# A nanobody against a nonpolar patch on bacterial cytochrome c

This site on a bacterial class I cytochrome c is a largely helical surface of leucine, methionine and phenylalanine, bordered by charged residues. A binder has to cover the nonpolar part closely enough to exclude water while leaving the surrounding polar groups with partners or solvent. Every structure and binding effect described here comes from computation, not from experiment.

Target sequence: MKKHLLLILLLSLLGGQAFAEPKHGTAESWTPVRLHAALAAMPEGDVERGAQLHAALFCASCHGERGESLSRHWPALSGQRAPYTYKMMLDYRDGLRHEDARAEMMVVLARMMTEQDMADVAAFYAAQPLPGSAPLKKGHPVNDLVRRGDPQRLITPCASCHGVEGQGGRNETPSLAGQRPEYLVRTLKAFRDNTRHNDVHQGMAQFAWDLTDEEIRALADYYTR

Starting nanobody (VHH): QVQLVESGGGSAQPGGSLRLSCAVSGSSFSIGAAGWFRQAPGKQRELVARIMSIDDSINYADSVKGRFTISRDNGWNTVYLQSNSLKPEDSAVYYCNVFFYNSATGLPGLYWGQGTQVTVSS

A model of the two together, with the target as the first chain:
Amino acid sequence: MKKHLLLILLLSLLGGQAFAEPKHGTAESWTPVRLHAALAAMPEGDVERGAQLHAALFCASCHGERGESLSRHWPALSGQRAPYTYKMMLDYRDGLRHEDARAEMMVVLARMMTEQDMADVAAFYAAQPLPGSAPLKKGHPVNDLVRRGDPQRLITPCASCHGVEGQGGRNETPSLAGQRPEYLVRTLKAFRDNTRHNDVHQGMAQFAWDLTDEEIRALADYYTR
Amino acid sequence: QVQLVESGGGSAQPGGSLRLSCAVSGSSFSIGAAGWFRQAPGKQRELVARIMSIDDSINYADSVKGRFTISRDNGWNTVYLQSNSLKPEDSAVYYCNVFFYNSATGLPGLYWGQGTQVTVSS
């Protein structure tokens, strides 16, 4: 009788946790028009309140005191472009980004945040220095892929959007410089496998589709050093 | 270990009131935020109200603004949802949700209660 009660209680607890929330297909995919409107509506961020939220929501436990992540598994957020961070928080909240268990933690957090809260943390991280700045890697195996792409595979040069040094592009195009290499590998694979599909018109998915695992690892090495 | 127990659900007439409570217990944790979510059959779970620990800032869903009030006691042992002027569309299972820091592990965590049913007669 006690063992059956314990088993039922354990299954109920596990079952309850496992069924917390539907996670897929709740929001429309981004179009350029919808994204432009959403970013134009982004509230003005308050850096000081963003810092307080970073502390109060325990973001530092995973992302570091200033968002400079000390773990190979959690992305660095310091110096990231505010429109990108804001878009990512909207994507988590709205079920467009949920590619693994780490993303699912961010989904629940984002659902507790207002758009003002999201803008504030985005402003806080954008005000921090970019994580580690490494010199350009001359002769790196993916140097041509980064700078010239691969027309035969229809791969646009990575630098056209992210910059040669990974400093990021306009608007919501993220910085890659000094990002954690395991995060970049995981993210590029998630775009290639379509488990991450929050990109506008599958822009990153199309470019990642024909990347080999070795190219993905080499791109991560290129941008994070 | 954090545990959440919701109470105060039940049946109400339109225009009536219910006070939902979420008892938060356990050791070695600090609350960062608490909220109430609800889920009607066939619908997604939606945020109803949340309160932040840093400044007690509060956000309400548009559908409940002016009718519902979230609050907490001084120690964050209980989070309340005072639900006034109830409507049939407020019928749902209401879930308490707590985002917290576990000082024993050094990691944040997120817990949901089991839920409490609110039914408003049409």

Both chains are numbered sequentially, without an antibody numbering scheme, and substitutions always refer to the binder. In the starting model, CDR3 lies across target Leu57, Phe58, Val108, Leu109 and Met112. CDR2 meets the helix carrying target Leu53 and forms salt bridges to target Arg49 and Asp117. Each mutant is built on, and compared with, the best design so far, called the current lead.

## CDR1 and its neighbours

Ser30Ala + Ala34Glu + Gly35Ser changes CDR1, where Ser30 grazes target Phe58 and the other two graze target Met112. The mutant is expected to reduce affinity. It has no reliable modelled pose, so any explanation is tentative, but a carboxylate beside methionine could pay for shedding water without finding a partner.

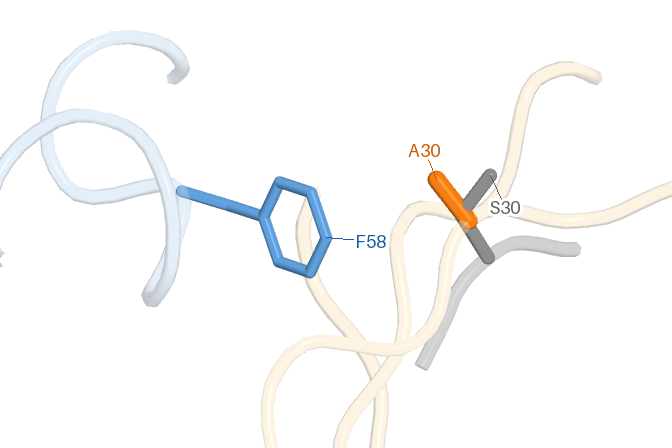
Ser30Ala near target Phe58, with the old side chain gray, the new one orange and target residues blue. The close-ups each come from a single predicted structure, whose polar contacts are dashed; the text goes by what most predictions agree on, which may be fewer bonds.

In Ser30Phe + Arg50Gln + Asn97Ile + Tyr101Leu, Ser30 and CDR3's Tyr101 start beside target Phe58, and Asn97 rests on target Met112. Arg50, in CDR2, hydrogen-bonds to that methionine's backbone and pairs with target Asp117. The set is predicted to be damaging, again with no dependable pose. Glutamine cannot form the salt bridge, which is one plausible cost among several.

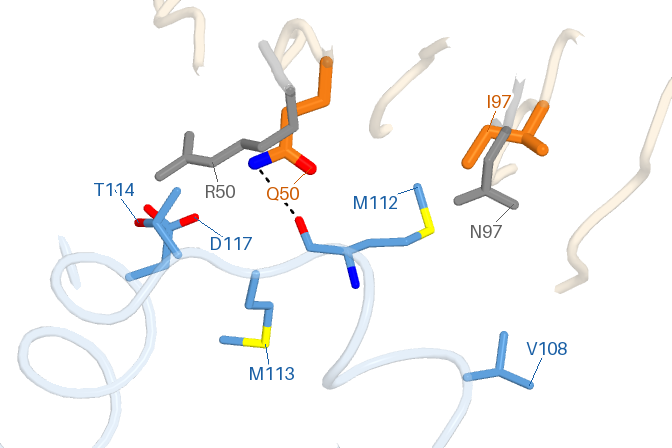
Arg50Gln and Asn97Ile with target Val108, Met112, Met113, Thr114 and Asp117.

Ile31Met + Ala33Trp + Tyr101Phe replaces two residues that meet target Phe58, Ile31 only faintly, along with an alanine just within reach of target Leu57 and Met112. Affinity is expected to fall. The model cannot place this binder with confidence; an indole may be too bulky for the space at position 33.

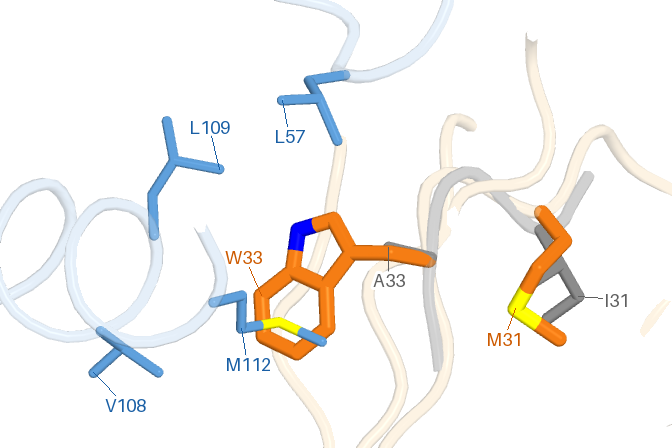
Ala33Trp and Ile31Met, laid onto the earlier design's pose, with target Leu57, Val108, Leu109 and Met112.

## CDR3 and the nonpolar patch

Phe99Trp + Phe100Tyr alters adjacent CDR3 aromatics. Phe99 sits against target Leu57, Phe58 and Leu109, while Phe100 only brushes Phe58. The pair is expected to enhance affinity greatly and becomes the current lead. Trp99 contacts target Leu57, Val108 and Leu109 and hydrogen-bonds to the Leu57 backbone, and binder Leu110 now reaches target Met112. Tyr100 has no stable contact. An indole offers both a broad nonpolar face and an NH donor, which makes Trp99 the likelier contributor, although the two substitutions are not separated here.

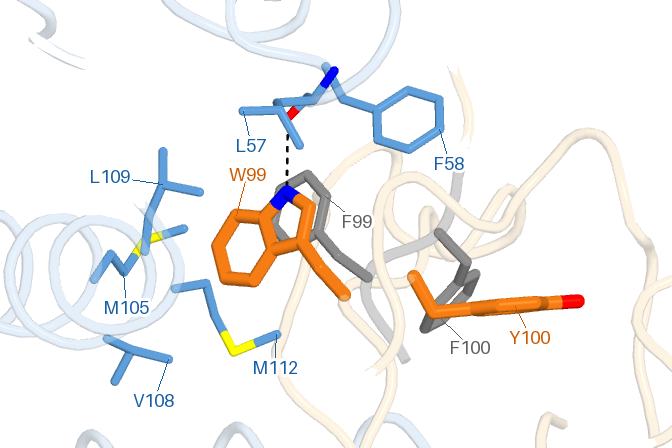
Phe99Trp and Phe100Tyr with target Leu57, Phe58, Met105, Val108, Leu109 and Met112.

Trp99Phe + Asn102Asp exchanges that indole and a CDR3 asparagine with no lasting target contact. This is predicted to be severely damaging. Phe99 still covers target Leu57, Phe58 and Leu109, but cannot donate the hydrogen bond. The pose shifts, and binder Ser57 loses its bond to target Arg49, suggesting that nonpolar contact alone holds the binder less well.

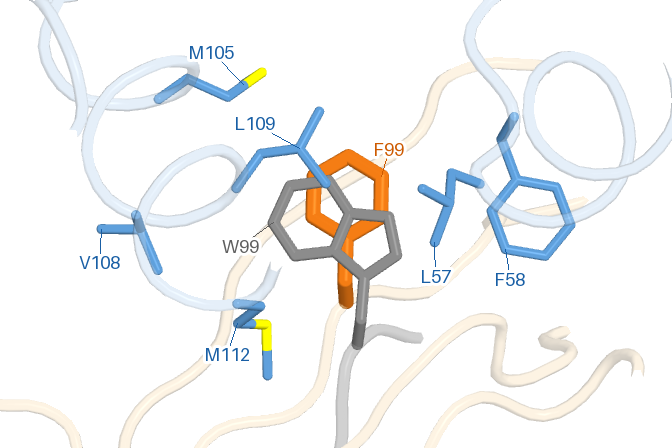
Trp99Phe with target Leu57, Phe58, Met105, Val108, Leu109 and Met112.

Gly32Pro + Gly35Ser + Asp55Glu involves two CDR1 glycines, the first skimming target Ala56, Leu57 and Phe58 and the second Met112, plus the CDR2 partner of target Arg49. A large reduction in affinity is expected. Pro32 packs against the residues that glycine skimmed and Glu55 keeps the salt bridge, yet the binder shifts and loses contact with target Leu53 and Thr114. The glycines may permit a loop shape that other residues disturb.

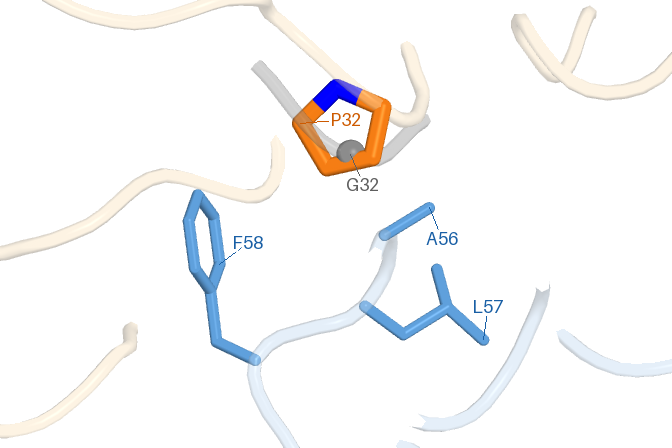
Gly32Pro with target Ala56, Leu57 and Phe58.

Trp99Phe + Tyr111Val combines the residue bonded to target Leu57 with a CDR3 tyrosine that makes no persistent contact. The prediction is that it is strongly damaging. Phe99 retains only target Leu109, and binder Pro108 leaves target Phe58. Poorer coverage of the patch is a likely cause, though Tyr111 might also support the loop.

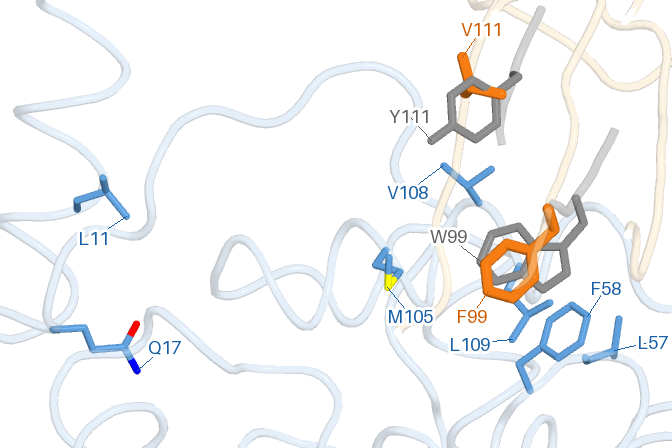
Trp99Phe and Tyr111Val with target residues including Leu57, Phe58, Met105, Val108 and Leu109.

## The helix under CDR2 and the flank of CDR3

In Ile54Thr + Thr105Lys + Tyr111Leu, only CDR2's Ile54 starts with steady contacts, to target Gln52, Leu53 and Ala56. The mutant is expected to reduce affinity sharply. Thr54 reaches only Ala56, and neither new CDR3 residue engages the target. Threonine is probably too short and polar to cover this helix face, but Tyr111 is again replaced and could share responsibility.

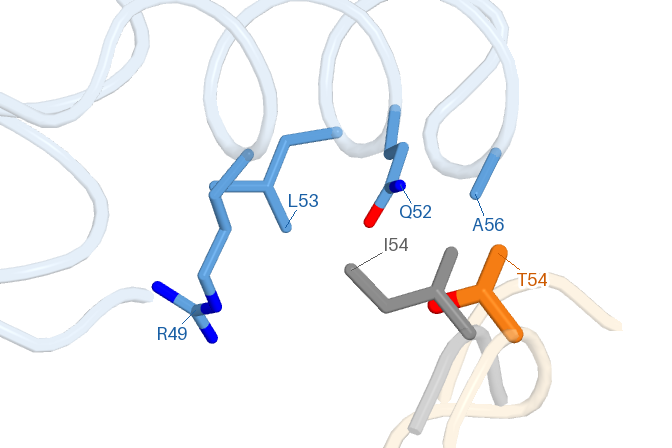
Ile54Thr with target Arg49, Gln52, Leu53 and Ala56.

Trp99Phe + Tyr100Phe + Leu110Ser replaces the indole bonded to target Leu57, its non-contacting neighbour, and a leucine lying on target Val108 and Met112. It is predicted to be highly damaging. Phe99 touches target Phe58 and Leu109 but not Leu57, Phe100 grazes Phe58, and Ser110 keeps only Val108. The lost hydrogen bond and thinner packing may both matter.

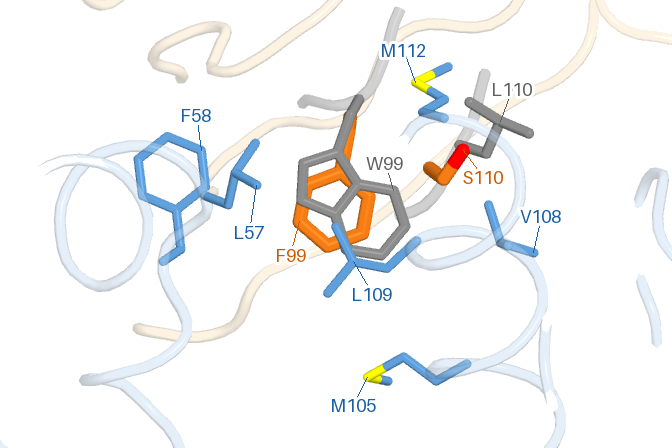
Trp99Phe and Leu110Ser with target Leu57, Phe58, Met105, Val108, Leu109 and Met112.

Trp99Phe + Leu110Ser alters the same contacts with target Leu57, Val108 and Met112 while leaving Tyr100 in place. Affinity is expected to drop, though less steeply. The pose moves, but Phe99 and Ser110 have the same partners as in the previous mutant. Since the two differ only at position 100, tyrosine appears helpful there, for reasons its contacts do not reveal.

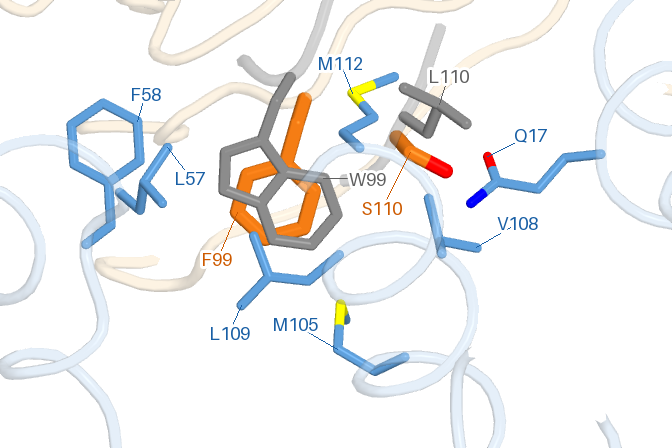
Trp99Phe and Leu110Ser with target residues including Leu57, Phe58, Val108, Leu109 and Met112.

## The periphery of the loops

Phe29Thr + Ala104Arg + Thr105Arg changes a CDR1 residue that scarcely meets target Phe58 and two CDR3 residues with no steady contact. The combination is predicted to be advantageous and is carried forward as the current lead. Thr29 remains marginal and neither arginine finds a lasting partner, but the pose adjusts and Trp99 gains target Phe58. The benefit seems indirect and cannot be assigned to one substitution.

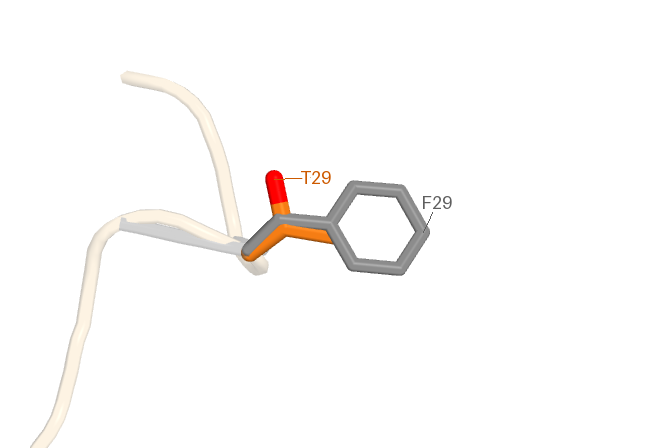
Phe29Thr, with the old binder laid onto the new pose and no target residue close enough to be drawn.

Leu107Phe + Gly109Ser + Leu110Ser stays within CDR3. Leu107 lightly touches target Cys62, Trp74 and Met105, Gly109 has no regular partner, and Leu110 covers target Val108 and Met112. The mutant is predicted to be tolerated, with about the same affinity, and is not kept. Phe107 packs against target Met105, while Ser110 gives up Met112 and Trp99 gives up Phe58. Gains and losses may cancel, and leucine appears dispensable at position 110 in this setting.

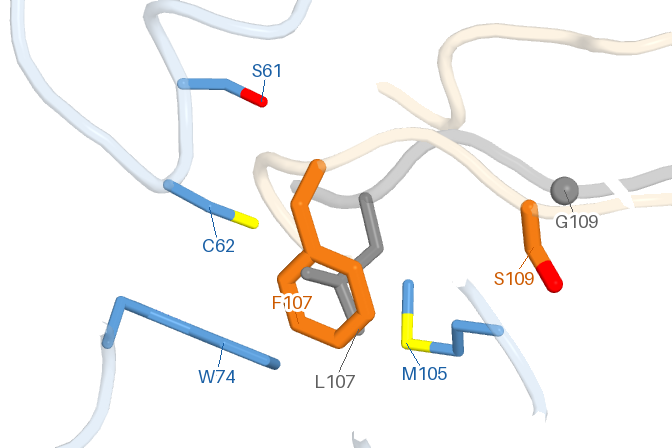
Leu107Phe and Gly109Ser with target Ser61, Cys62, Trp74 and Met105.

## Around target Leu57, Phe58 and Met112

Ala33Val + Met52Leu + Asn102Asp + Leu110Ser spans all three loops. Ala33 hardly reaches target Leu57 and Met112, Met52 rests on target Leu53 and Leu57, Asn102 makes no steady contact, and Leu110 lies on target Val108 and Met112. The mutant is expected to enhance affinity and takes over as the current lead. Val33 now packs against Leu57 and Met112, Leu52 keeps Leu53, and Ser110 nearly leaves the interface. Trp99 gains target Met105, and framework Phe37 gains target Arg111. Valine plausibly fills a gap too small for tryptophan, although it is not tested alone.

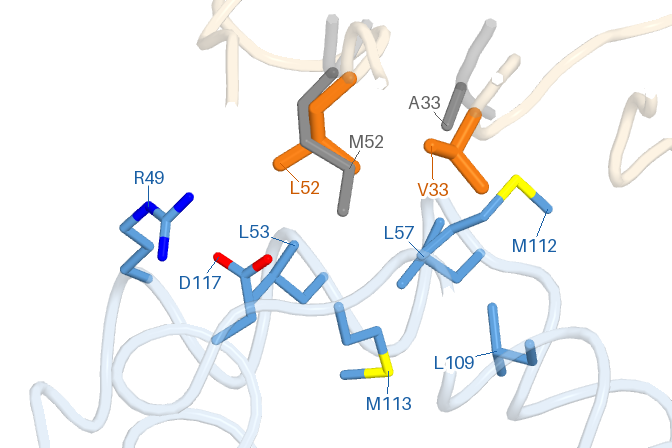
Met52Leu and Ala33Val with target residues including Leu53, Leu57, Leu109 and Met112.

With Leu52Met + Trp99Phe + Tyr100Phe, three starting residues return. Leu52 contacts target Leu53, Trp99 bonds to target Leu57 amid Phe58, Met105 and Leu109, and Tyr100 brushes Phe58. The reversion is predicted to be damaging. Met52 regains Leu57 and Phe100 stays marginal, but Phe99 holds only Phe58 and Leu109. As with every Trp99Phe mutant, the loss fits a role for the indole's hydrogen bond and broader face.

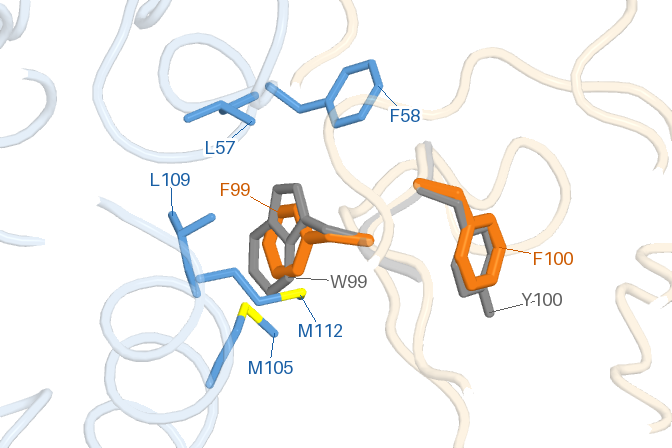
Trp99Phe and Tyr100Phe, with the old binder laid onto the new pose, beside target Leu57, Phe58, Met105, Leu109 and Met112.

Gly32Ser + Arg50Leu + Ile54Phe + Leu107Tyr replaces the glycine skirting target Ala56 to Phe58, the arginine paired with target Asp117, the isoleucine on target Gln52, Leu53 and Ala56, and a leucine now against target Trp74. It is expected to reduce affinity markedly. No trustworthy pose emerges. Removal of the salt bridge and crowding of the helix are both possible causes.

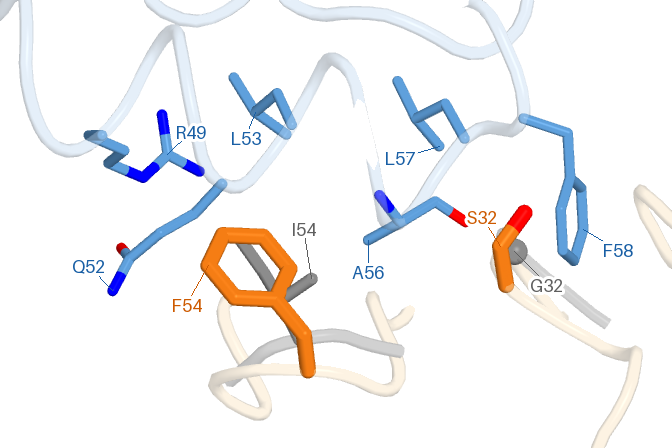
Ile54Phe and Gly32Ser with target Arg49, Gln52, Leu53, Ala56, Leu57 and Phe58.

In Ser53Ile + Asn97Trp + Tyr101Leu, Ser53 begins in slight contact with target Ala56, Asn97 grazes target Val108 and Met112, and Tyr101 leans on target Phe58. Lower affinity is expected. Ile53 has no stable partner, Trp97 packs against Val108 and Met112, and Leu101 keeps Phe58. However, binder Val33 loses target Leu57 and binder Ser30 loses Phe58, so the added bulk may displace CDR1.

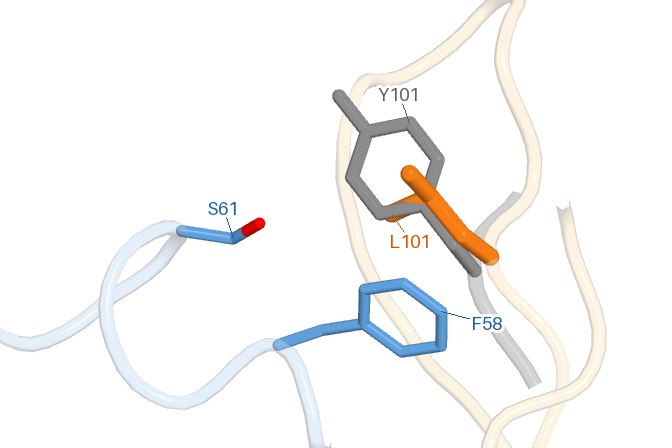
Tyr101Leu with target Phe58 and Ser61.

Gly35Arg + Pro108Val changes a glycine at the edge of target Met112 and a CDR3 proline set against target Phe58 and Cys62. The pair is predicted to be damaging. Arg35 packs on Met112 and forms a salt bridge with target Glu21, while Val108 keeps only Phe58. The binder shifts, separating its Val33 from target Leu57 and its Phe37 from target Arg111 and Met112. The new ion pair apparently does not repay the disturbed packing.

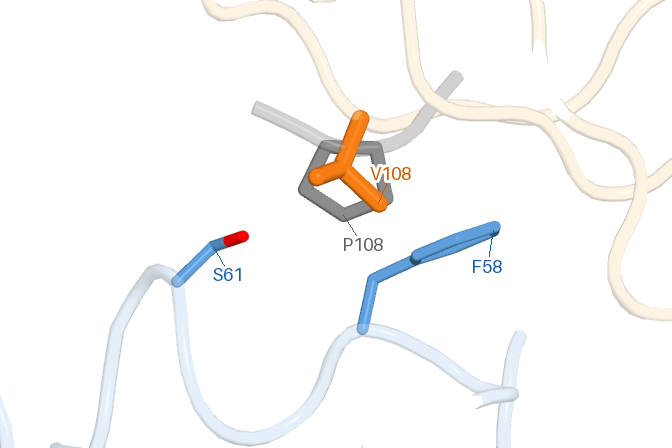
Pro108Val, with the old binder laid onto the new pose, beside target Phe58 and Ser61.

## What the target asks of a binder

The best design carries Phe29Thr + Ala33Val + Met52Leu + Phe99Trp + Phe100Tyr + Asn102Asp + Ala104Arg + Thr105Arg + Leu110Ser. Its interface is modelled with confidence, and its predicted affinity is far above that of the starting nanobody.

Final sequence: QVQLVESGGGSAQPGGSLRLSCAVSGSSTSIGVAGWFRQAPGKQRELVARILSIDDSINYADSVKGRFTISRDNGWNTVYLQSNSLKPEDSAVYYCNVWYYDSRRGLPGSYWGQGTQVTVSS

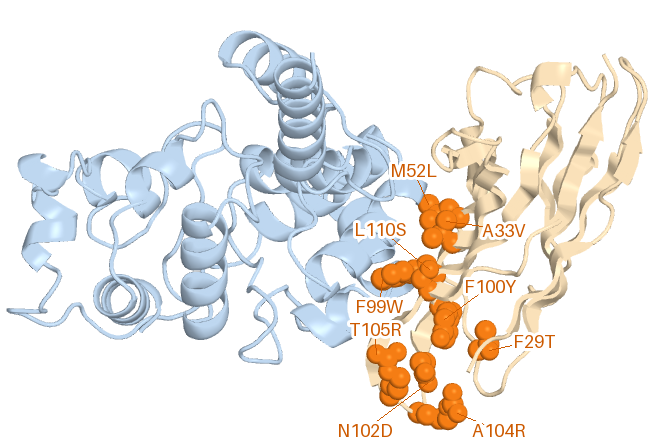
The whole final complex, with the target pale blue, the binder pale orange and side chains that differ from the start as orange spheres.

The predictions favor tryptophan at binder position 99, covering target Leu57, Phe58, Met105 and Leu109 while bonding to the Leu57 backbone. Around it, they favor modest aliphatic side chains: Val33 against target Leu57 and Met112, and Leu52 and Ile54 on the helix carrying target Leu53. Binder Tyr101 and Pro108 cover target Phe58, and Tyr100 seems to help indirectly. At the rim, the best design keeps complementary charges, binder Arg50 for target Asp117 and binder Asp55 for target Arg49. Binder positions 102, 104, 105 and 110 can accept polar or charged residues.

Because substitutions come in groups, the cautions are inferences. The predictions argue against phenylalanine at binder position 99, an uncharged residue at 50, threonine or phenylalanine at 54, tryptophan at 33, and replacing Gly32, Gly35 or Tyr111. They give little support to added bulk or a new salt bridge that disturbs the fit over the nonpolar patch.